# Mutations in a minibinder against the J domain of diphthamide biosynthesis protein 4

Target, the J domain of diphthamide biosynthesis protein 4 from Gibberella zeae: THYQVLNITSALLDTQHDSTPLIKRAYHRALLRNHPDKVANSDPSSVFFTVDQITTALNVLSSPSARVAYDAAL

Starting design, a minibinder of 74 residues: SPLSLPLLQSILMDLALHLPEDEFDDAVDDFFEEYAEENAGNPAEPEANDPAYVERQKREMRRLAREARRAARN

Co-folded model of the target and the binder:
């Protein structure tokens, strides 16, 4: 899920008056965590996400209308 | 393994040509925040929570990114 990609929960987002700063931080942290140089020391069983997946998660979860639609389809 | 400054800087320079300037500037702030969090109390990275040192490094990263973008345009 997009929540797994950014390592955040819908409950956490719902605690925010404005969730945009939290989502942007999660997006940048995901870019850092999934960078090949960070991944180089990783357990082979670790799950990593592409830049496209990370960018999509940001765009969907940052848009109130897109998030509502996404959550409804879960 | 805690995030080191050389690794952080390398990842940021890799992103400098892939992110819009305003997004990169935000990423610098967020990356250094994670650097400080991961290295709280780590004797190998004692400056990670020194505000003056961190701000100097952020300014340098932004400067190098502007130079890289200028060179790529020309």

The site was largely helical. It combined the target's hydrophobic Leu31 and Leu32 with the rings of Tyr27, His28 and His35, the acidic Asp37 and the basic Lys24, Arg25, Arg29, Arg33 and Lys38. The binder faced it with its first helix, including Ile11 and Asp14, and its second, which carried Ala27 and Phe31 among many acidic residues. All structures and effects on binding described here were computed, and none was tested by experiment.

## S10R/F31M

The S10R/F31M pair was predicted to be tolerated, with no clear change from the starting design. Binder Ser10 had only grazed target Asp37, whereas arginine formed a salt bridge with it. Binder Met31 kept the phenylalanine's contact with target Leu32 but not with His28. Neither mutation was carried forward.

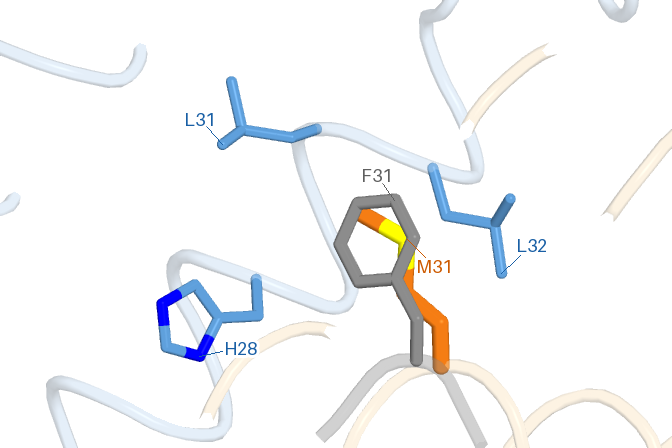
F31M, with the old side chain in gray, the new one in orange and target His28, Leu31 and Leu32 in blue. Only one of the repeated predictions is pictured each time, with dashes for its possible hydrogen bonds; the description keeps to bonds found in a majority of the models.

## F31M

Alone, F31M was also predicted to be tolerated. Methionine again touched target Leu32 and lost His28, suggesting that a flexible hydrophobic chain could replace the ring in this background. The similar outcomes implied that S10R had added little, and the starting design was retained.

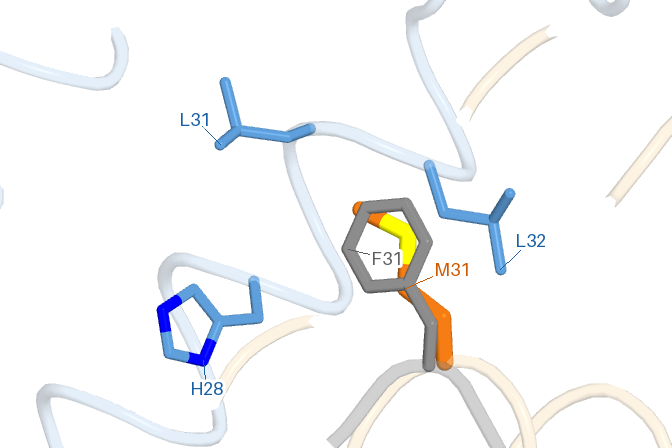
F31M beside target His28, Leu31 and Leu32.

## H18Q/E23V

H18Q/E23V was predicted to be advantageous and became the best design so far. In the binder's second helix, Glu23 had hydrogen-bonded to target His28, while Val23 instead lay against target Tyr27, a suitable partner for a nonpolar side chain. In the first helix, Gln18 brushed target Val51, where histidine had made no lasting contact.

Elsewhere, binder Ser10 gained a hydrogen bond to target Asp37, and binder Leu15 and Phe31 met target His35 and Leu31, respectively, although binder Glu37 lost its salt bridge to target Arg29. Better packing may explain the gain, but neither mutation could be credited alone.

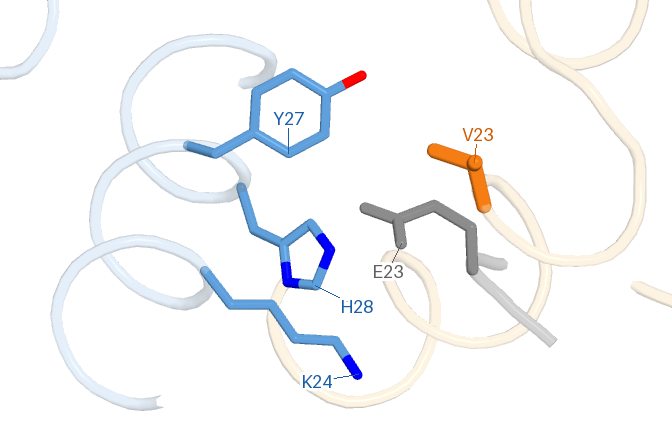
E23V beside target Lys24, Tyr27 and His28.

## D14V

Added to the H18Q/E23V design, D14V was predicted to be severely damaging. Valine still touched target His35 but could not reproduce the aspartate's hydrogen bond, and binder Glu38 lost its salt bridge to target Lys38. The histidine probably favored a polar partner here.

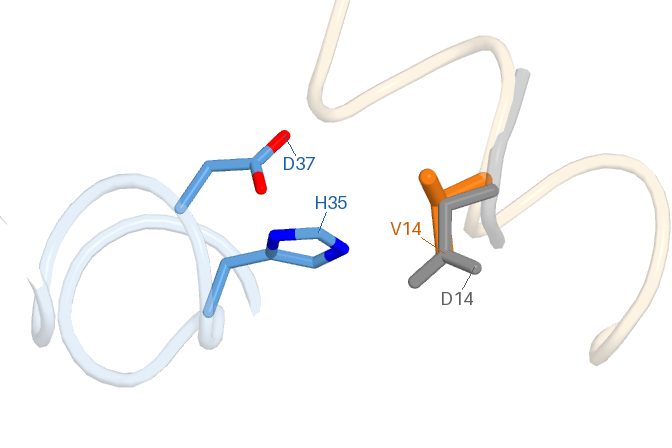
D14V beside target His35 and Asp37.

## Q18H/F31I

The predicted effect of Q18H/F31I was damaging. Restoring binder His18 removed the faint contact with target Val51, and Ile31 reached only target Leu32, where phenylalanine had also covered His28 and Leu31. New salt bridges to target Arg29 apparently did not compensate, though the effects of the two mutations were not separated.

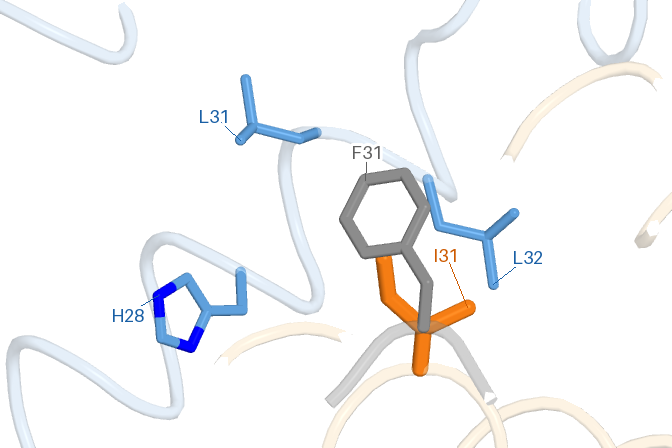
F31I beside target His28, Leu31 and Leu32.

## I11S/L19W

I11S/L19W was predicted to be strongly damaging. Binder Ile11 had rested against target Leu32 and His35, while Leu19, in a binder loop, had skimmed target Tyr27, Leu31 and Val51. The mutant could not be placed reliably on the target. Serine may have removed needed hydrophobic surface, or tryptophan may have crowded the interface edge.

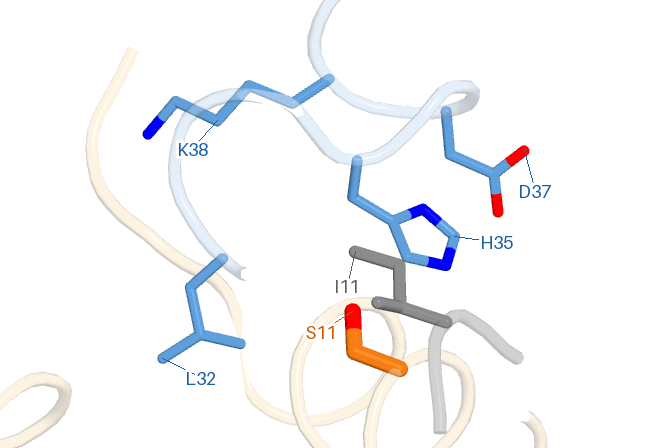
I11S with target Leu32, His35, Asp37 and Lys38.

## L15V

In the first helix, L15V was predicted to be damaging. Leucine had lain against target His35, which the shorter valine scarcely reached, and binder Ser10 lost its hydrogen bond to target Asp37. Side-chain length therefore seemed to matter at this position.

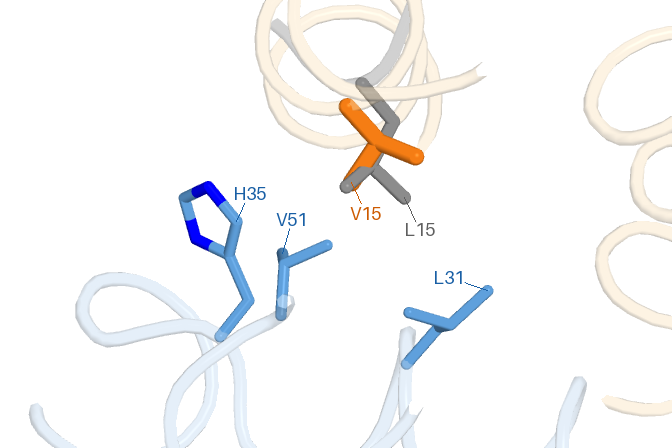
L15V beside target Leu31, His35 and Val51.

## I11M/Q18F

Combining mutations as I11M/Q18F was predicted to be highly damaging. No dependable pose showed what became of binder Ile11's packing against target Leu32 and His35, or of binder Gln18's light contact with target Val51. Methionine preserved hydrophobicity but not branching, so shape may have mattered, although the bulky Phe18 could equally have been responsible.

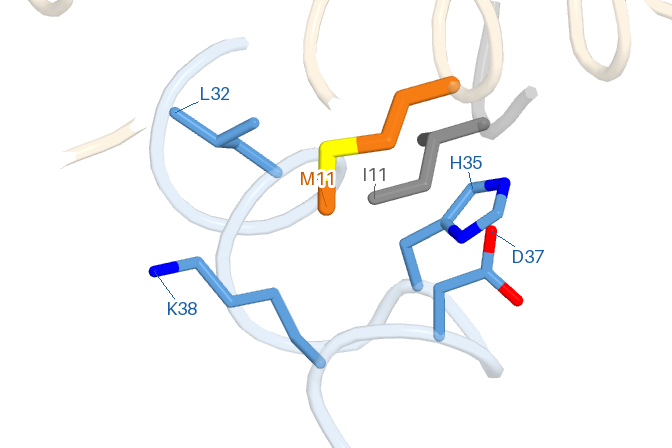
I11M with target Leu32, His35, Asp37 and Lys38.

## F31H

F31H was predicted to be severely damaging, and the binding pose became uncertain. The phenylalanine had spanned target His28, Leu31 and Leu32, and a smaller, more polar ring was probably a poor match for the leucines.

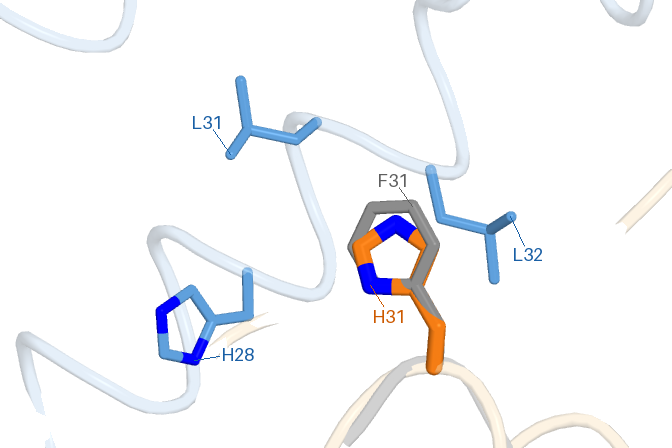
F31H with target His28, Leu31 and Leu32.

## I11W/D26W

For I11W/D26W, the predicted effect was again strongly damaging, with no trustworthy pose. Tryptophan may have been too large for binder Ile11's place against target Leu32 and His35, and it could not reproduce binder Asp26's salt bridge to target Lys24. Either change could have contributed.

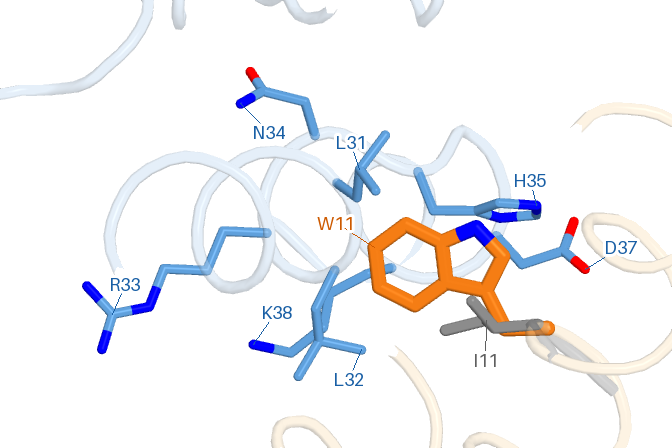
I11W, laid onto the earlier design's pose, with target residues including Leu32, His35, Asp37 and Lys38.

## D26Y/E34D

The second-helix pair D26Y/E34D was predicted to be highly damaging. Binder Tyr26 kept contact with target Lys24 but lost the salt bridge. Binder Asp34 stayed against target Leu32 while exchanging the glutamate's bridge to target Arg33 for bridges to Arg25 and Arg29. The placement of charge pairs may thus have mattered more than their number.

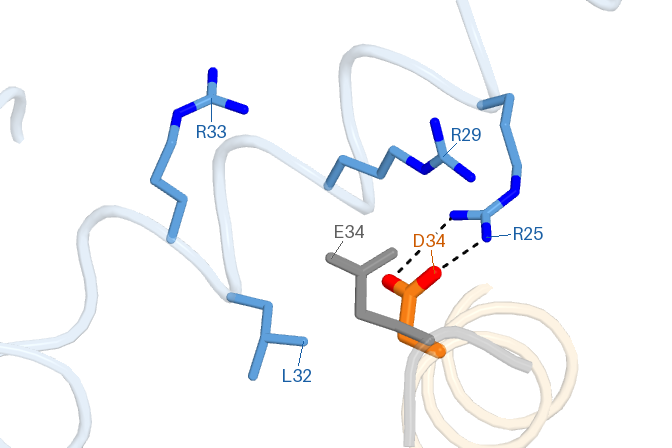
E34D beside target Arg25, Arg29, Leu32 and Arg33.

## D26E/F31Q

D26E/F31Q was predicted to be damaging. Binder Glu26 preserved the salt bridge to target Lys24. Binder Gln31 touched target Leu32 and hydrogen-bonded to the backbone of target His28, but gave up the ring's packing against His28 and Leu31. Lost hydrophobic contact was a plausible cause, although neither mutation was examined alone.

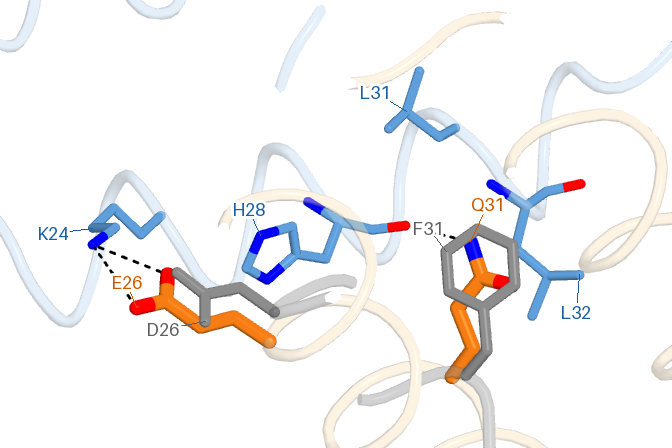
F31Q and D26E beside target Lys24, His28, Leu31 and Leu32.

## A27N

The single mutation A27N was predicted to be severely damaging. Asparagine touched target His28 as alanine had, but binder Val23 and Phe31 lost target Tyr27 and Leu31, respectively. The larger side chain may have displaced the second helix, at a cost that new hydrogen bonds from binder Ser1 did not offset.

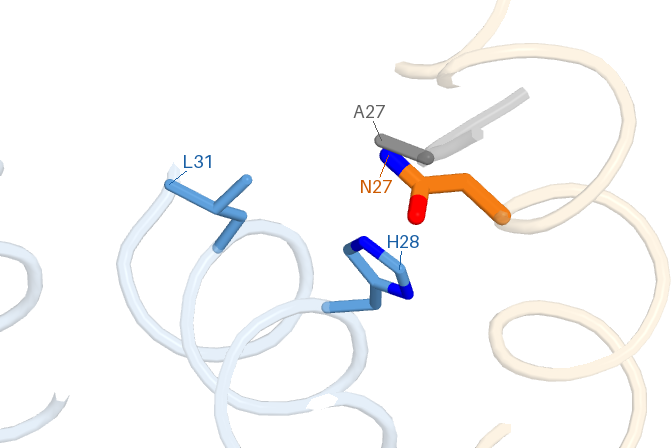
A27N beside target His28 and Leu31.

## F31Y

Adding a hydroxyl through F31Y was predicted to be damaging. Tyrosine retained target His28 and Leu32 and hydrogen-bonded to the former, but lost target Leu31. Binder Val23 also left target Tyr27, and binder Asp26 lost its bridge to target Lys24, suggesting that accommodating the hydroxyl disturbed the helix's fit.

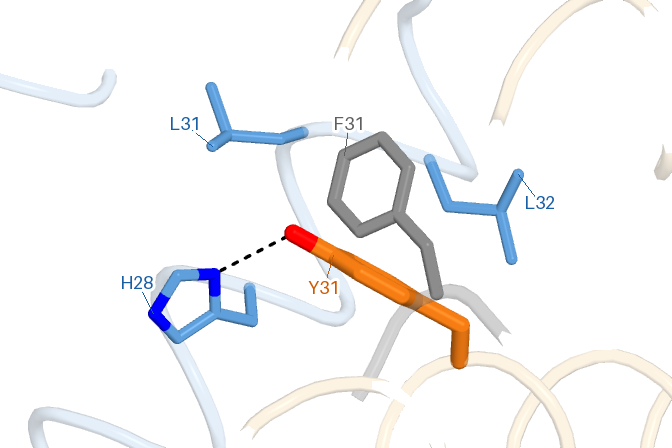
F31Y beside target His28, Leu31 and Leu32.

## F31L

F31L was predicted to be strongly damaging. Leucine kept target His28 and Leu32 but missed Leu31, while binder Leu15 lost target His35 and salt bridges to target Arg33 and Lys38 disappeared. Hydrophobicity alone appeared insufficient at this position.

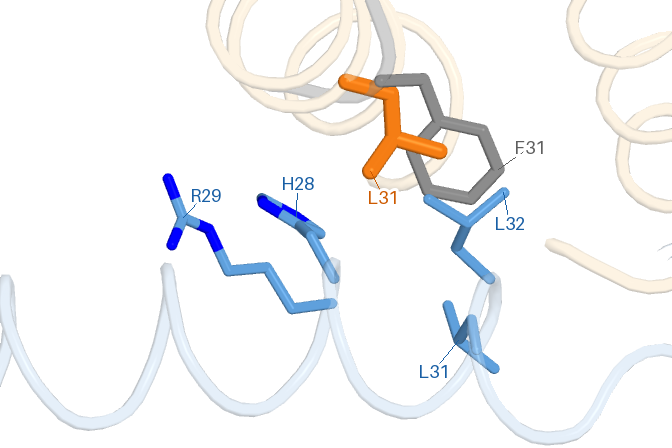
F31L beside target His28, Arg29, Leu31 and Leu32.

## D30Y/E33I

Replacing two acids through D30Y/E33I was predicted to be damaging. Binder Tyr30 lay against target Arg25 and His28 without the aspartate's hydrogen bond to His28. Binder Ile33 found no stable partner, whereas glutamate had paired with target Arg25. Acidic side chains probably suited this basic stretch better.

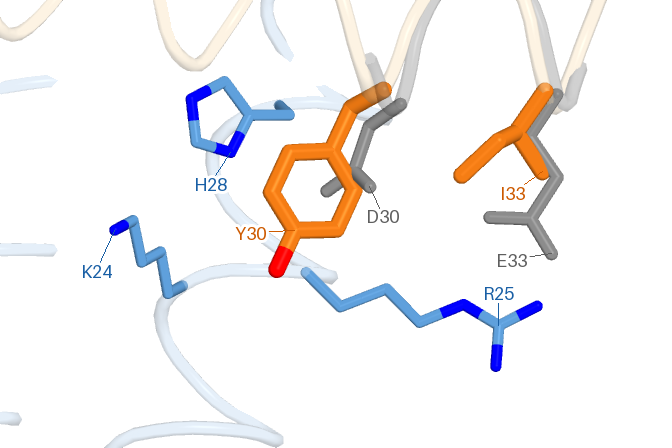
D30Y and E33I beside target Lys24, Arg25 and His28.

## F31T

The predicted effect of F31T was highly damaging. Threonine retained target Leu32 but lost His28 and Leu31, and binder Glu38 no longer paired with target Lys38. This small, partly polar side chain presumably could not fill the ring's space. H18Q/E23V remained the best design so far.

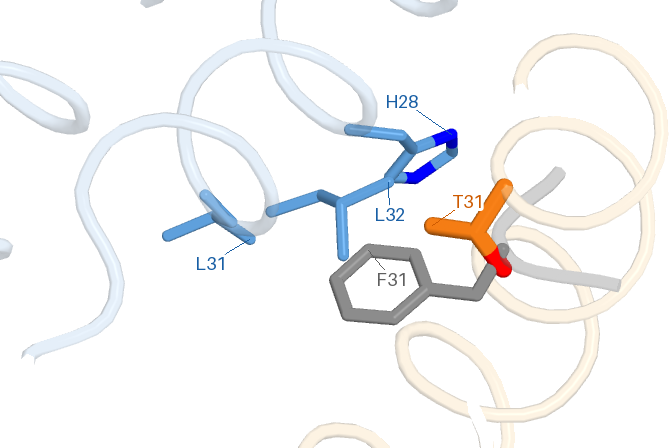
F31T beside target His28, Leu31 and Leu32.

## S10R

On the H18Q/E23V background, S10R was predicted to be advantageous and was carried forward. The serine's hydrogen bond to target Asp37 became a salt bridge, and binder Leu7, Leu8 and Ile11 gained contacts with target Asn41, Leu32 and Asp37, respectively. The charge pair may have seated the first helix more closely. Since S10R had brought no evident gain alongside F31M, its value seemed to depend on the surrounding sequence.

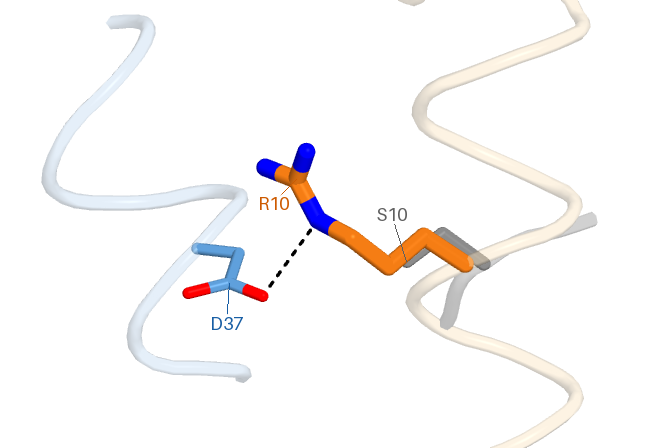
S10R beside target Asp37.

## The final design and what the target favored

The best design overall carried S10R/H18Q/E23V and was predicted to be far better than the start.

Final sequence: SPLSLPLLQRILMDLALQLPEDVFDDAVDDFFEEYAEENAGNPAEPEANDPAYVERQKREMRRLAREARRAARN

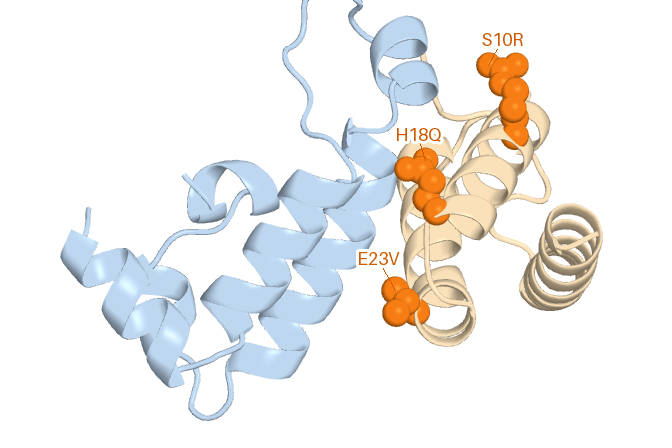
The final complex, with the target in pale blue, the binder in pale orange and side chains that differ from the start as orange spheres.

The predictions favored a hydrophobic center in which binder Ile11, Leu15 and Phe31 covered target Leu31, Leu32 and His35, extended by binder Val23 against target Tyr27 and a small Ala27 against target His28. Once binder Phe31 reached target Leu31, every design replacing it fared worse; methionine was tolerated earlier but was not retested. Evidence for binder Ile11 was less direct, because it was never mutated alone.

Around this center, the predictions favored matched polar partners: binder Asp14 and Asp30 for target His35 and His28, binder Arg10 for target Asp37, and acids at binder positions 26, 33, 34, 37 and 38 for the target's lysines and arginines. They argued against shortening binder Leu15, enlarging Ala27, giving up the phenyl ring of Phe31, or exchanging the acids at positions 14, 26, 30 and 33 for hydrophobic or aromatic residues, although among those acids only Asp14 was tested singly.